The target is a DUF1311 domain-containing protein from unclassified Ciceribacter.

Target sequence: MTIANRCWRRISSATGLAILALTLIAVERAEAEDDHIPFPKLQTETYCRELVAKMLDPAEQKQEYLKCMGEELLRSISARPYWDLLSGKKQRWLVERHYKEPRHQTYGTLQKYLEVEIGHACMARELDCQKK

Starting binder: MDEEQEQLAEVLAGASPETLASLIRRMLQEIPRLLARLNSDPGPNDPRIRRFLLRQIEDHLEMLAFIVRVLRA

Co-folded model of the target and the binder:
């Protein structure tokens, strides 16, 4: 990060306001592509509401909704450490591919996708995962 | 963790005893599973994976302790 900042500052020359603006846009885009993004804050309320929508008893529906929301919190806690093991490119790819629609925003699938991608990184030896 | 604790407190405010027991049971089931992964043979050799499994265990324990504090108050 500091190295990228030094290179960026070296590019600042007298012809540089237009070039600086273009390089700032390109550098920010490149850094976003390579840099990690924050752990996703999924819109789990819609997911949990849809999950319980067909229940007939409103009191049971409310309790199952609260159970779903609590479980989503636990799933996010379990998933968060795996998130940091992925590259920023894989992180952005996962969010863009799977989490555009609110109905799909559950940490249950995120945890599964992360486990798959960690498995791929183990097989590619990007992580030192002990094999039998 | 303060943000996750506040979100959990909101869930707990509306939760019946049965709903609360279900959430606690899920937390208690998860800890042995994580320990089994940590101690598996072959176990995780990458120190980053090992630290993340330990962090997950710590986070579950902290959330359980938070629930107990809320219930005792």
């Amino acid at each position: 990060m500091t190295i990228a900042n030094r290179c960026w500052r070296r590019i600042s020359s007298a012809t540089g306001l237009a070039i600086l603006a273009l390089t700032l846009i390109a550098v920010e885009r490149a850094e976003a592509e390579d840099d990690h993004i924050p752990f996703p804050k999924l819109q789990t309320e819609t997911y949990c509401r849809e999950l319980v929508a067909k229940m007939l008893d409103p009191a049971e529906q409310k309790q199952e909704y609260l159970k779903c929301m609590g479980e989503e919190l636990l799933r996010s806690i379990s998933a968060r450490p795996y998130w940091d093991l992925l590259s920023g490119k894989k992180q952005r790819w996962l969010v863009e591919r799977h989490y555009k629609e609110p109905r799909h925003q559950t940490y249950g699938t995120l945890q599964k996708y992360l486990e798959v991608e960690i498995g791929h990184a183990c097989m590619a030896r990007e992580l030192d995962c002990q094999k039998k | 963790m303060d943000e996750e604790q506040e979100q959990l407190a909101e869930v707990l405010a509306g939760a019946s005893p049965e709903t609360l027991a279900s959430l606690i049971r899920r937390m208690l089931q998860e800890i042995p599973r994580l320990l089994a992964r940590l101690n598996s043979d072959p176990g995780p050799n990458d120190p980053r994976i090992r630290r993340f499994l330990l962090r997950q265990i710590e986070d579950h324990l902290e959330m359980l302790a938070f629930i107990v504090r809320v219930l005792r108050a």

All structures and changes in binding described here were predicted by computation, and none was measured.

The first step, E3Q/F52W, was predicted to weaken binding. In the binder's first helix, E3 had formed a salt bridge with target K41, which the neutral glutamine only grazed. In the third helix, W52 lay against target P81 and D84 just as the phenylalanine had. The pair apparently gave up a charge interaction without finding new partners for the larger ring, and the starting design remained the baseline.

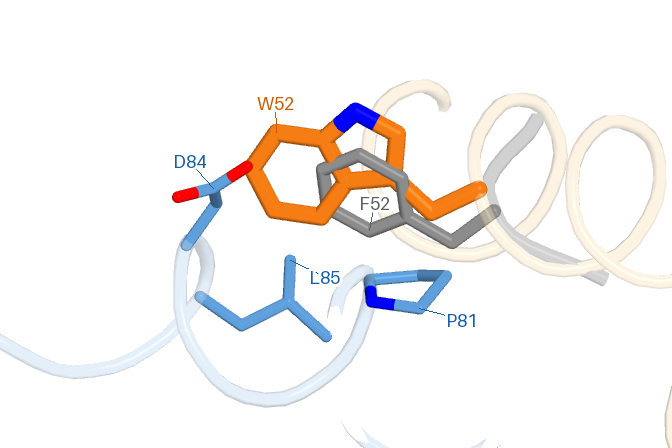
F52W beside target P81, D84 and L85, with the old side chain in gray, the new one in orange and the target's residues in blue. In every panel, a dashed line is a polar contact in that particular model; the description keeps to bonds found in a majority of the models.

With A15Q/R26H/F52P, predicted binding fell sharply, and the binder could no longer be placed reliably. Its loop residue A15 had sat at the edge of target Q63 and L66, while R26, in the second helix, had rested against target E71 and L74. Histidine lacks arginine's reach, and a proline at 52 could have disrupted the third helix because it has no backbone NH to donate. Without a dependable structure, these remained conjectures.

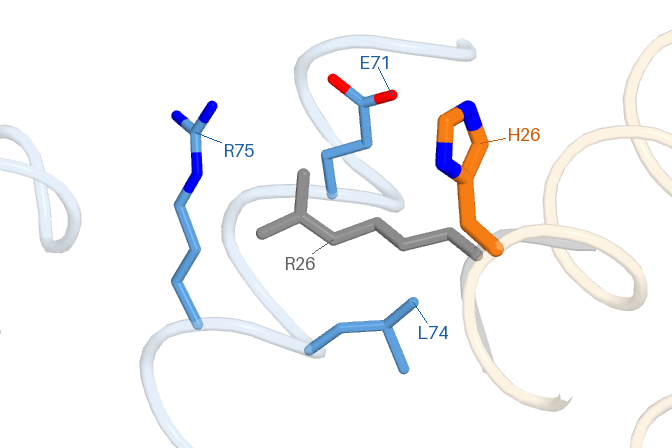
R26H laid onto the baseline's pose, near target E71, L74 and R75.

T19Q/S22E/R26K, all in the second helix, was also predicted to weaken binding greatly and left the binding mode uncertain. Binder T19 had hydrogen-bonded to target Q63 and leaned on K67, which binder S22 just brushed. Glutamine carries its polar group farther from the backbone than threonine and may have overshot Q63, though the other substitutions could equally have contributed.

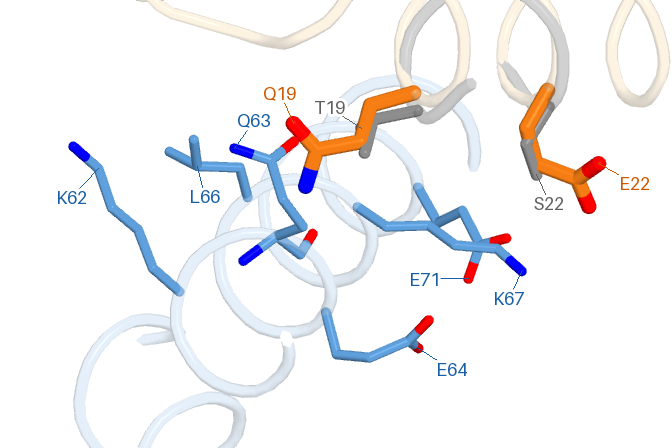
T19Q and S22E laid onto the baseline's pose, near target Q63, L66, K67 and E71.

E4L/H60F was predicted to strengthen binding. In the third helix, H60 had hardly reached target S78, whereas F60 settled against target L74 and I77, a good match between a nonpolar ring and aliphatic side chains. In the first helix, L4 gave up the glutamate's salt bridge with target R80 and made only glancing contacts around L73 and I77. The contacts pointed to F60 as the likelier source of the gain, although it was not tested alone. Both substitutions entered the baseline.

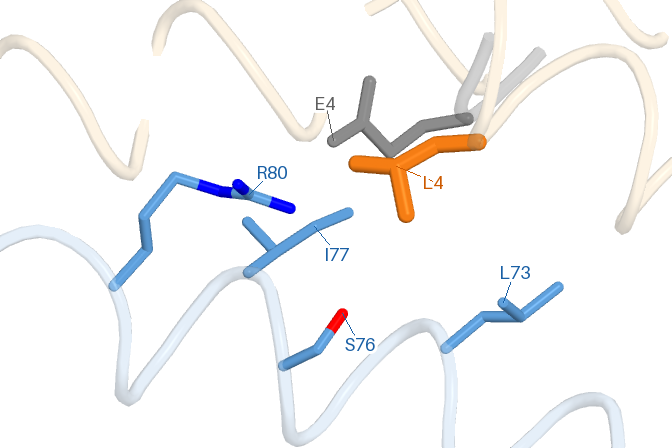
E4L beside target L73, S76, I77 and R80.

Next, G14A/R55S lowered the predicted affinity. A14, in the first helix, kept the backbone hydrogen bond to target Q63 and added contact with L66, but binder V11 lost its hold on target M69. In the third helix, serine gave up the faint contact R55 had made with target D84. The added methyl may have nudged the first helix out of position, and the baseline was kept.

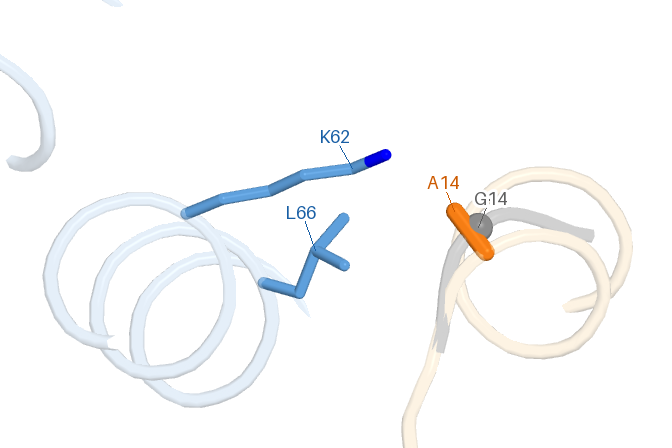
G14A beside target K62 and L66.

R48V/Q56R, in the third helix, was predicted to weaken binding. Binder R48 had lain against target L85, and Q56 had hydrogen-bonded to the backbone of target S78 while nestling against S78 and P81. Neither replacement held a consistent contact. Valine was probably too short to reach L85, and the arginine did not take over the glutamine's role.

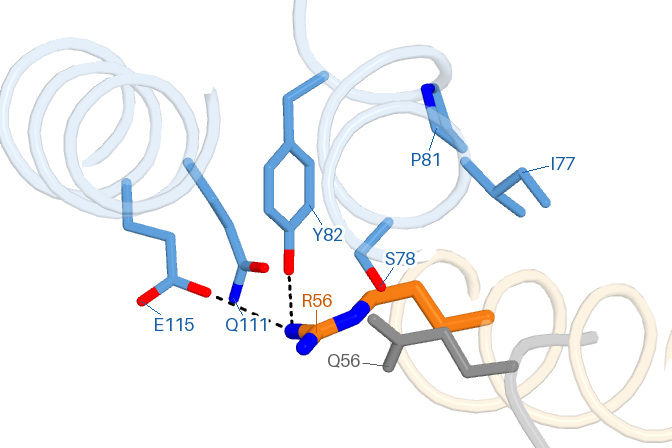
Q56R with target I77, S78, P81 and Y82 around it.

Predicted binding also declined with Q7D/L23M/Q56V. D7 stayed against target L73, but M23, in the second helix, retained only a trace of the leucine's contact with target G70 and E71. V56 met target I77 and P81 but had no polar group to offer the S78 backbone. Binder R48 also left target L85, and new contacts from binder P44, N45 and I49 evidently did not make up for the losses.

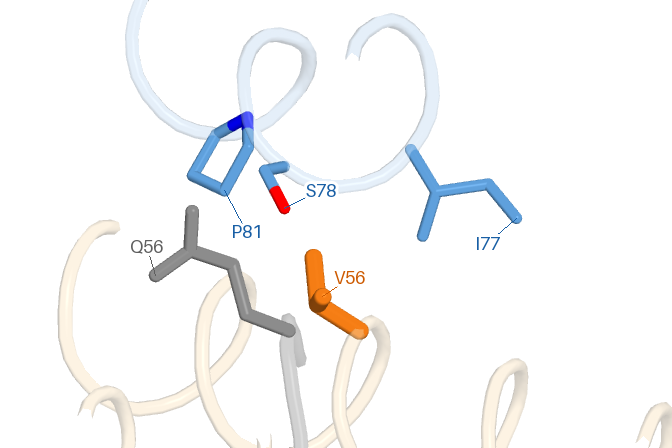
Q56V beside target I77, S78 and P81.

E3F/L8I/A15L gave weaker predicted binding. F3 rested against target K41 in place of the salt bridge, I8 stayed on target L73, and L15 reached target L66. Binder L4, L23 and M27 gained contacts around target L73 and L74, but binder Q7 lost L73, V11 lost G70, and S16 lost a hydrogen bond to Q63. The extra hydrophobic contact seemed a poor exchange for the polar interactions at either end of the first helix.

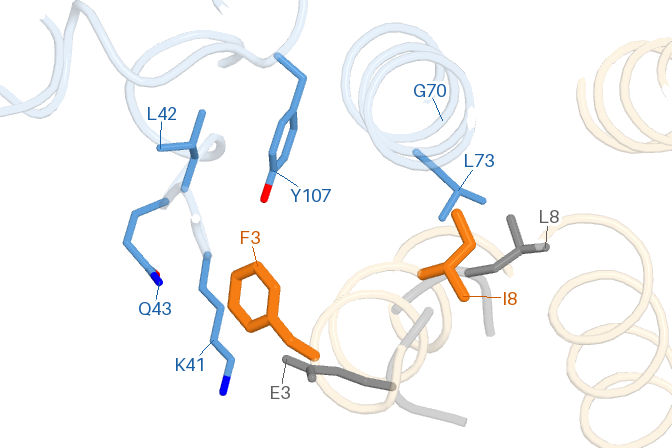
E3F and L8I near target K41, G70 and L73.

For T19Q/Q56W, the prediction was a severe loss of binding, with no trustworthy placement of the binder. The pair altered the hydrogen-bonding side chains that had faced target Q63 and the S78 backbone. Tryptophan may have been too bulky beside target S78 and P81, but T19Q had already appeared in a similarly poor variant, so the ring could not be singled out.

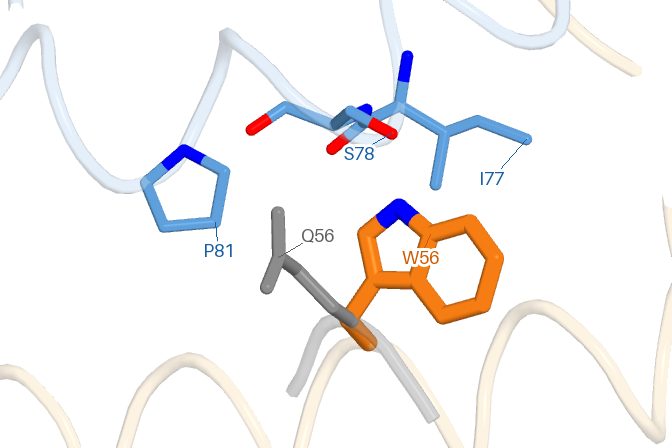
Q56W laid onto the baseline's pose, near target I77, S78 and P81.

L23Y/R26E was predicted to weaken binding drastically, and again no clear binding mode emerged. Binder L23 had fitted against target G70 and E71, where a glycine lets a side chain come close to the helix backbone, and tyrosine may have been too large for so close an approach. In this baseline, binder R26 formed a salt bridge with target E71, so reversing its charge would be expected to turn attraction into repulsion.

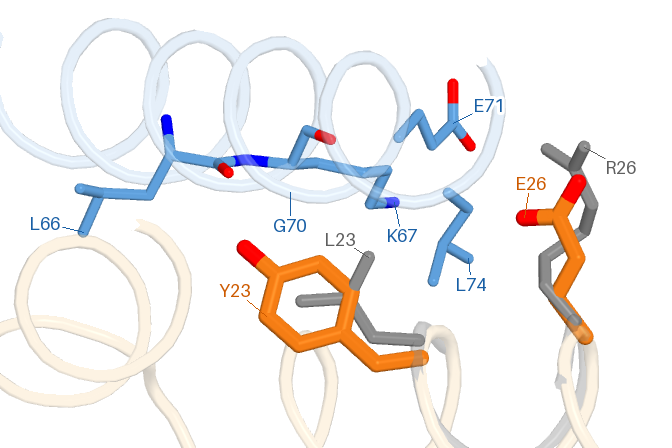
L23Y and R26E laid onto the baseline's pose, near target K67, G70, E71 and L74.

L8F/L23M/F60S brought a large drop in predicted binding. S60 scarcely reached target I77, leaving behind the hydrophobic patch that the phenylalanine had covered. F8 spread over target M69, E72 and L73, and M23 traded target E71 for L73. Farther along the interface, binder S16 and T19 both lost hydrogen bonds to target Q63. Removing the ring at 60 was a plausible cause, though the rearrangement went well beyond that site.

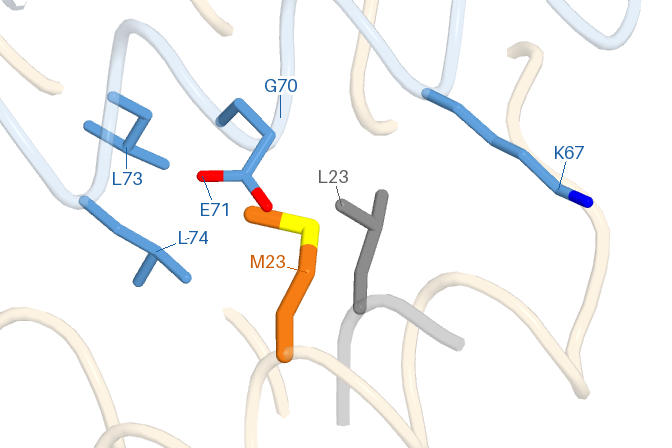
L23M among target G70, E71, L73 and L74.

L8F/F52V/M63L was predicted to strengthen binding substantially. Where binder L8 had met only target L73, F8 now spanned G70, L73 and L74. In the third helix, V52 kept the contacts with target P81 and Y82 and added L85, while L63 stayed against target I77. The binder's second loop and the start of its third helix also engaged the target's C-terminal tail more fully: binder D46 and R48 both reached L127, and R48 hydrogen-bonded to the E126 backbone.

The smaller valine may have let this end of the binder sit closer. F8 lay differently than in the previous step, suggesting that its value depended on neighbors such as L23 and F60. No substitution could be credited alone, and all three were carried into the new baseline.

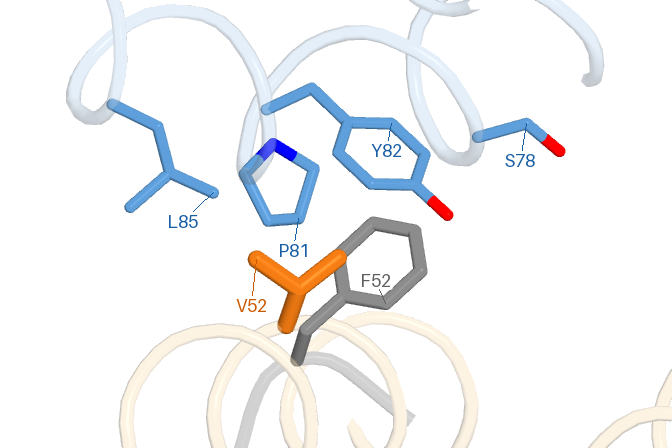
F52V beside target S78, P81, Y82 and L85.

Against that baseline, T19Q/E30H/R55S was predicted to weaken binding. Q19 moved to target L66, abandoning threonine's hydrogen bond to Q63 and its contact with K67. Binder position 30 made no lasting contact either way, and S55 still touched target P81. The first helix changed partners too, with binder E3 switching from target K41 to R80 and F8 from G70 to M69. This supported the idea that the short threonine helped keep the binder in register.

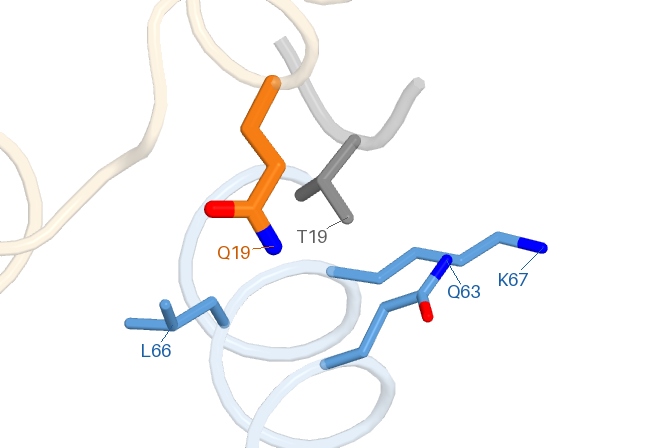
T19Q beside target Q63, L66 and K67.

L23E/D46H/F60Y cut predicted binding heavily, and the binder shifted on the target. E23 left target G70 and E71, perhaps repelled by the latter's like charge. In the second loop, H46 touched target C129 but lost the aspartate's contact with L127 and its hydrogen bonds to the D128 backbone. Y60 kept the ring against target L74 and I77 and added hydrogen bonds to the L74 backbone and S78, so its local contacts did not explain the decline.

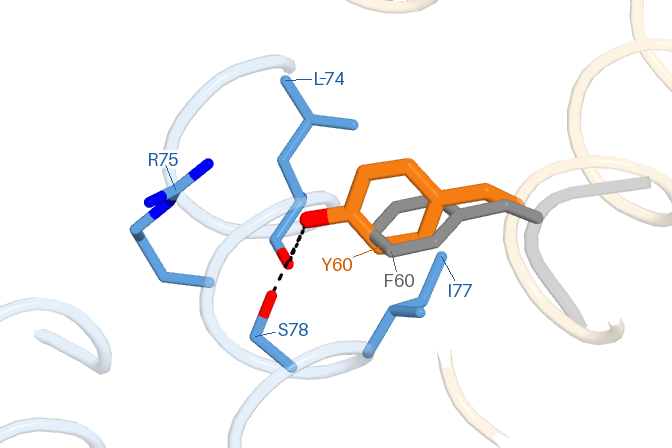
F60Y beside target L74, R75, I77 and S78.

Q56R/L71M reduced the predicted affinity. This time binder R56 did engage, hydrogen-bonding to target S78 and Y82 and lying against P81, but the glutamine's bond to the S78 backbone was gone. Binder R48 also lost target L127, while position 71, late in the third helix, stayed clear of the target. Arginine's broader reach apparently did not amount to a better fit.

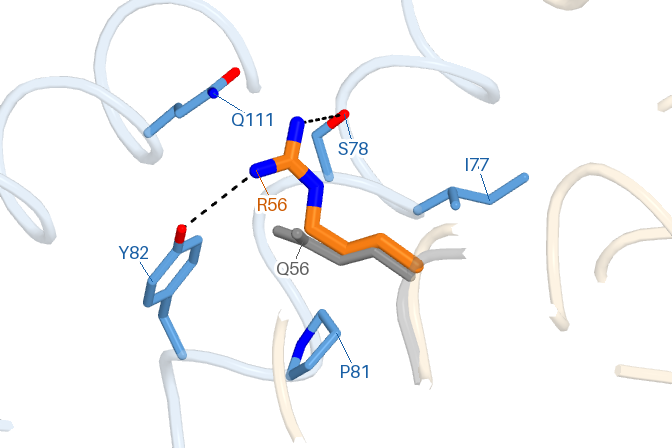
Q56R near target S78, P81, Y82 and Q111.

P44G/Q56R was likewise predicted to weaken binding. Here R56 kept the bond to the target S78 backbone as well as bonding to S78 and Y82, so its own contacts offered no explanation. Binder P44 had skimmed target C129 and K131, G44 made no stable contact, and binder I49 lost C129. Glycine may have loosened the second loop, although arginine at 56 had now accompanied a decline with three different partners.

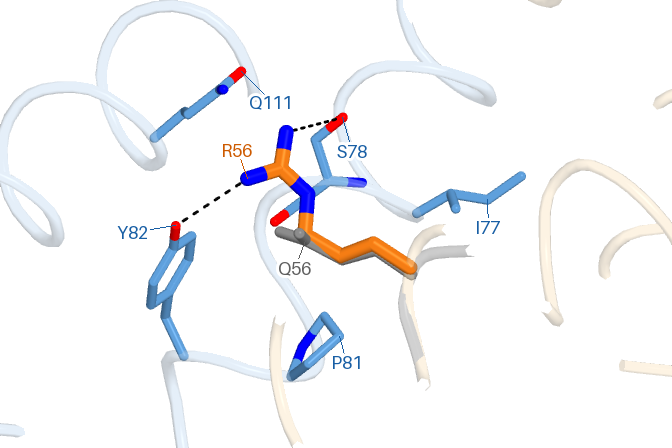
Q56R with target I77, S78, P81 and Y82 nearby.

D46H/L63V led to weaker predicted binding. H46 again lost the hydrogen bonds to the target D128 backbone and the contact with L127, and the shorter V63 hardly reached target I77. Binder R48 and I49 lost their links to target E126 and C129, respectively, and F8 came off target G70. A new salt bridge between binder R37 and target E115 did not appear to compensate, and the baseline stood.

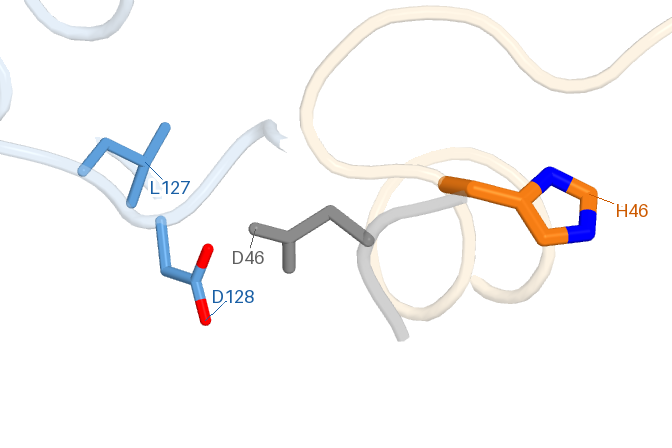
D46H beside target L127 and D128.

The best design overall was therefore the starting binder with E4L/L8F/F52V/H60F/M63L. It was predicted to bind far more strongly than the start, and its interface was modelled with confidence.

Final binder: MDELQEQFAEVLAGASPETLASLIRRMLQEIPRLLARLNSDPGPNDPRIRRVLLRQIEDFLELLAFIVRVLRA

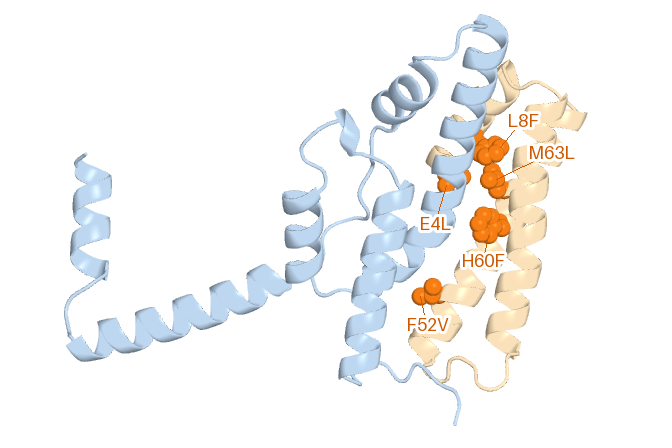
The final complex, with the target in pale blue, the binder in pale orange and the side chains that differ from the start as orange spheres.

Because substitutions always came in groups, the preference at any single position remained an inference. The predictions favored hydrophobic coverage of the target helix from L66 to L85: phenylalanines at binder 8 and 60 over target G70, L73, L74 and I77, leucine at 23 against G70 and E71, leucine at 63 reaching I77, and a compact valine at 52 against P81, Y82 and L85. Binder L4, V11 and M27 completed that surface.

Around it, the predictions favored keeping specific polar partners: binder E3 for target K41, S16 and T19 for Q63, Q56 for the S78 backbone, and D46 and R48 for the tail from E126 to D128. Arginine was also worth retaining at binder 26, beside target E71 and L74. The changes to avoid, on this computed evidence, were glutamine at 19, histidine at 46, tryptophan or proline at 52, serine or tyrosine at 60, and the replacements tried for L23, R26 and Q56. Added contacts elsewhere did not improve predicted binding in variants that loosened the hold on target Q63 or on the C-terminal tail.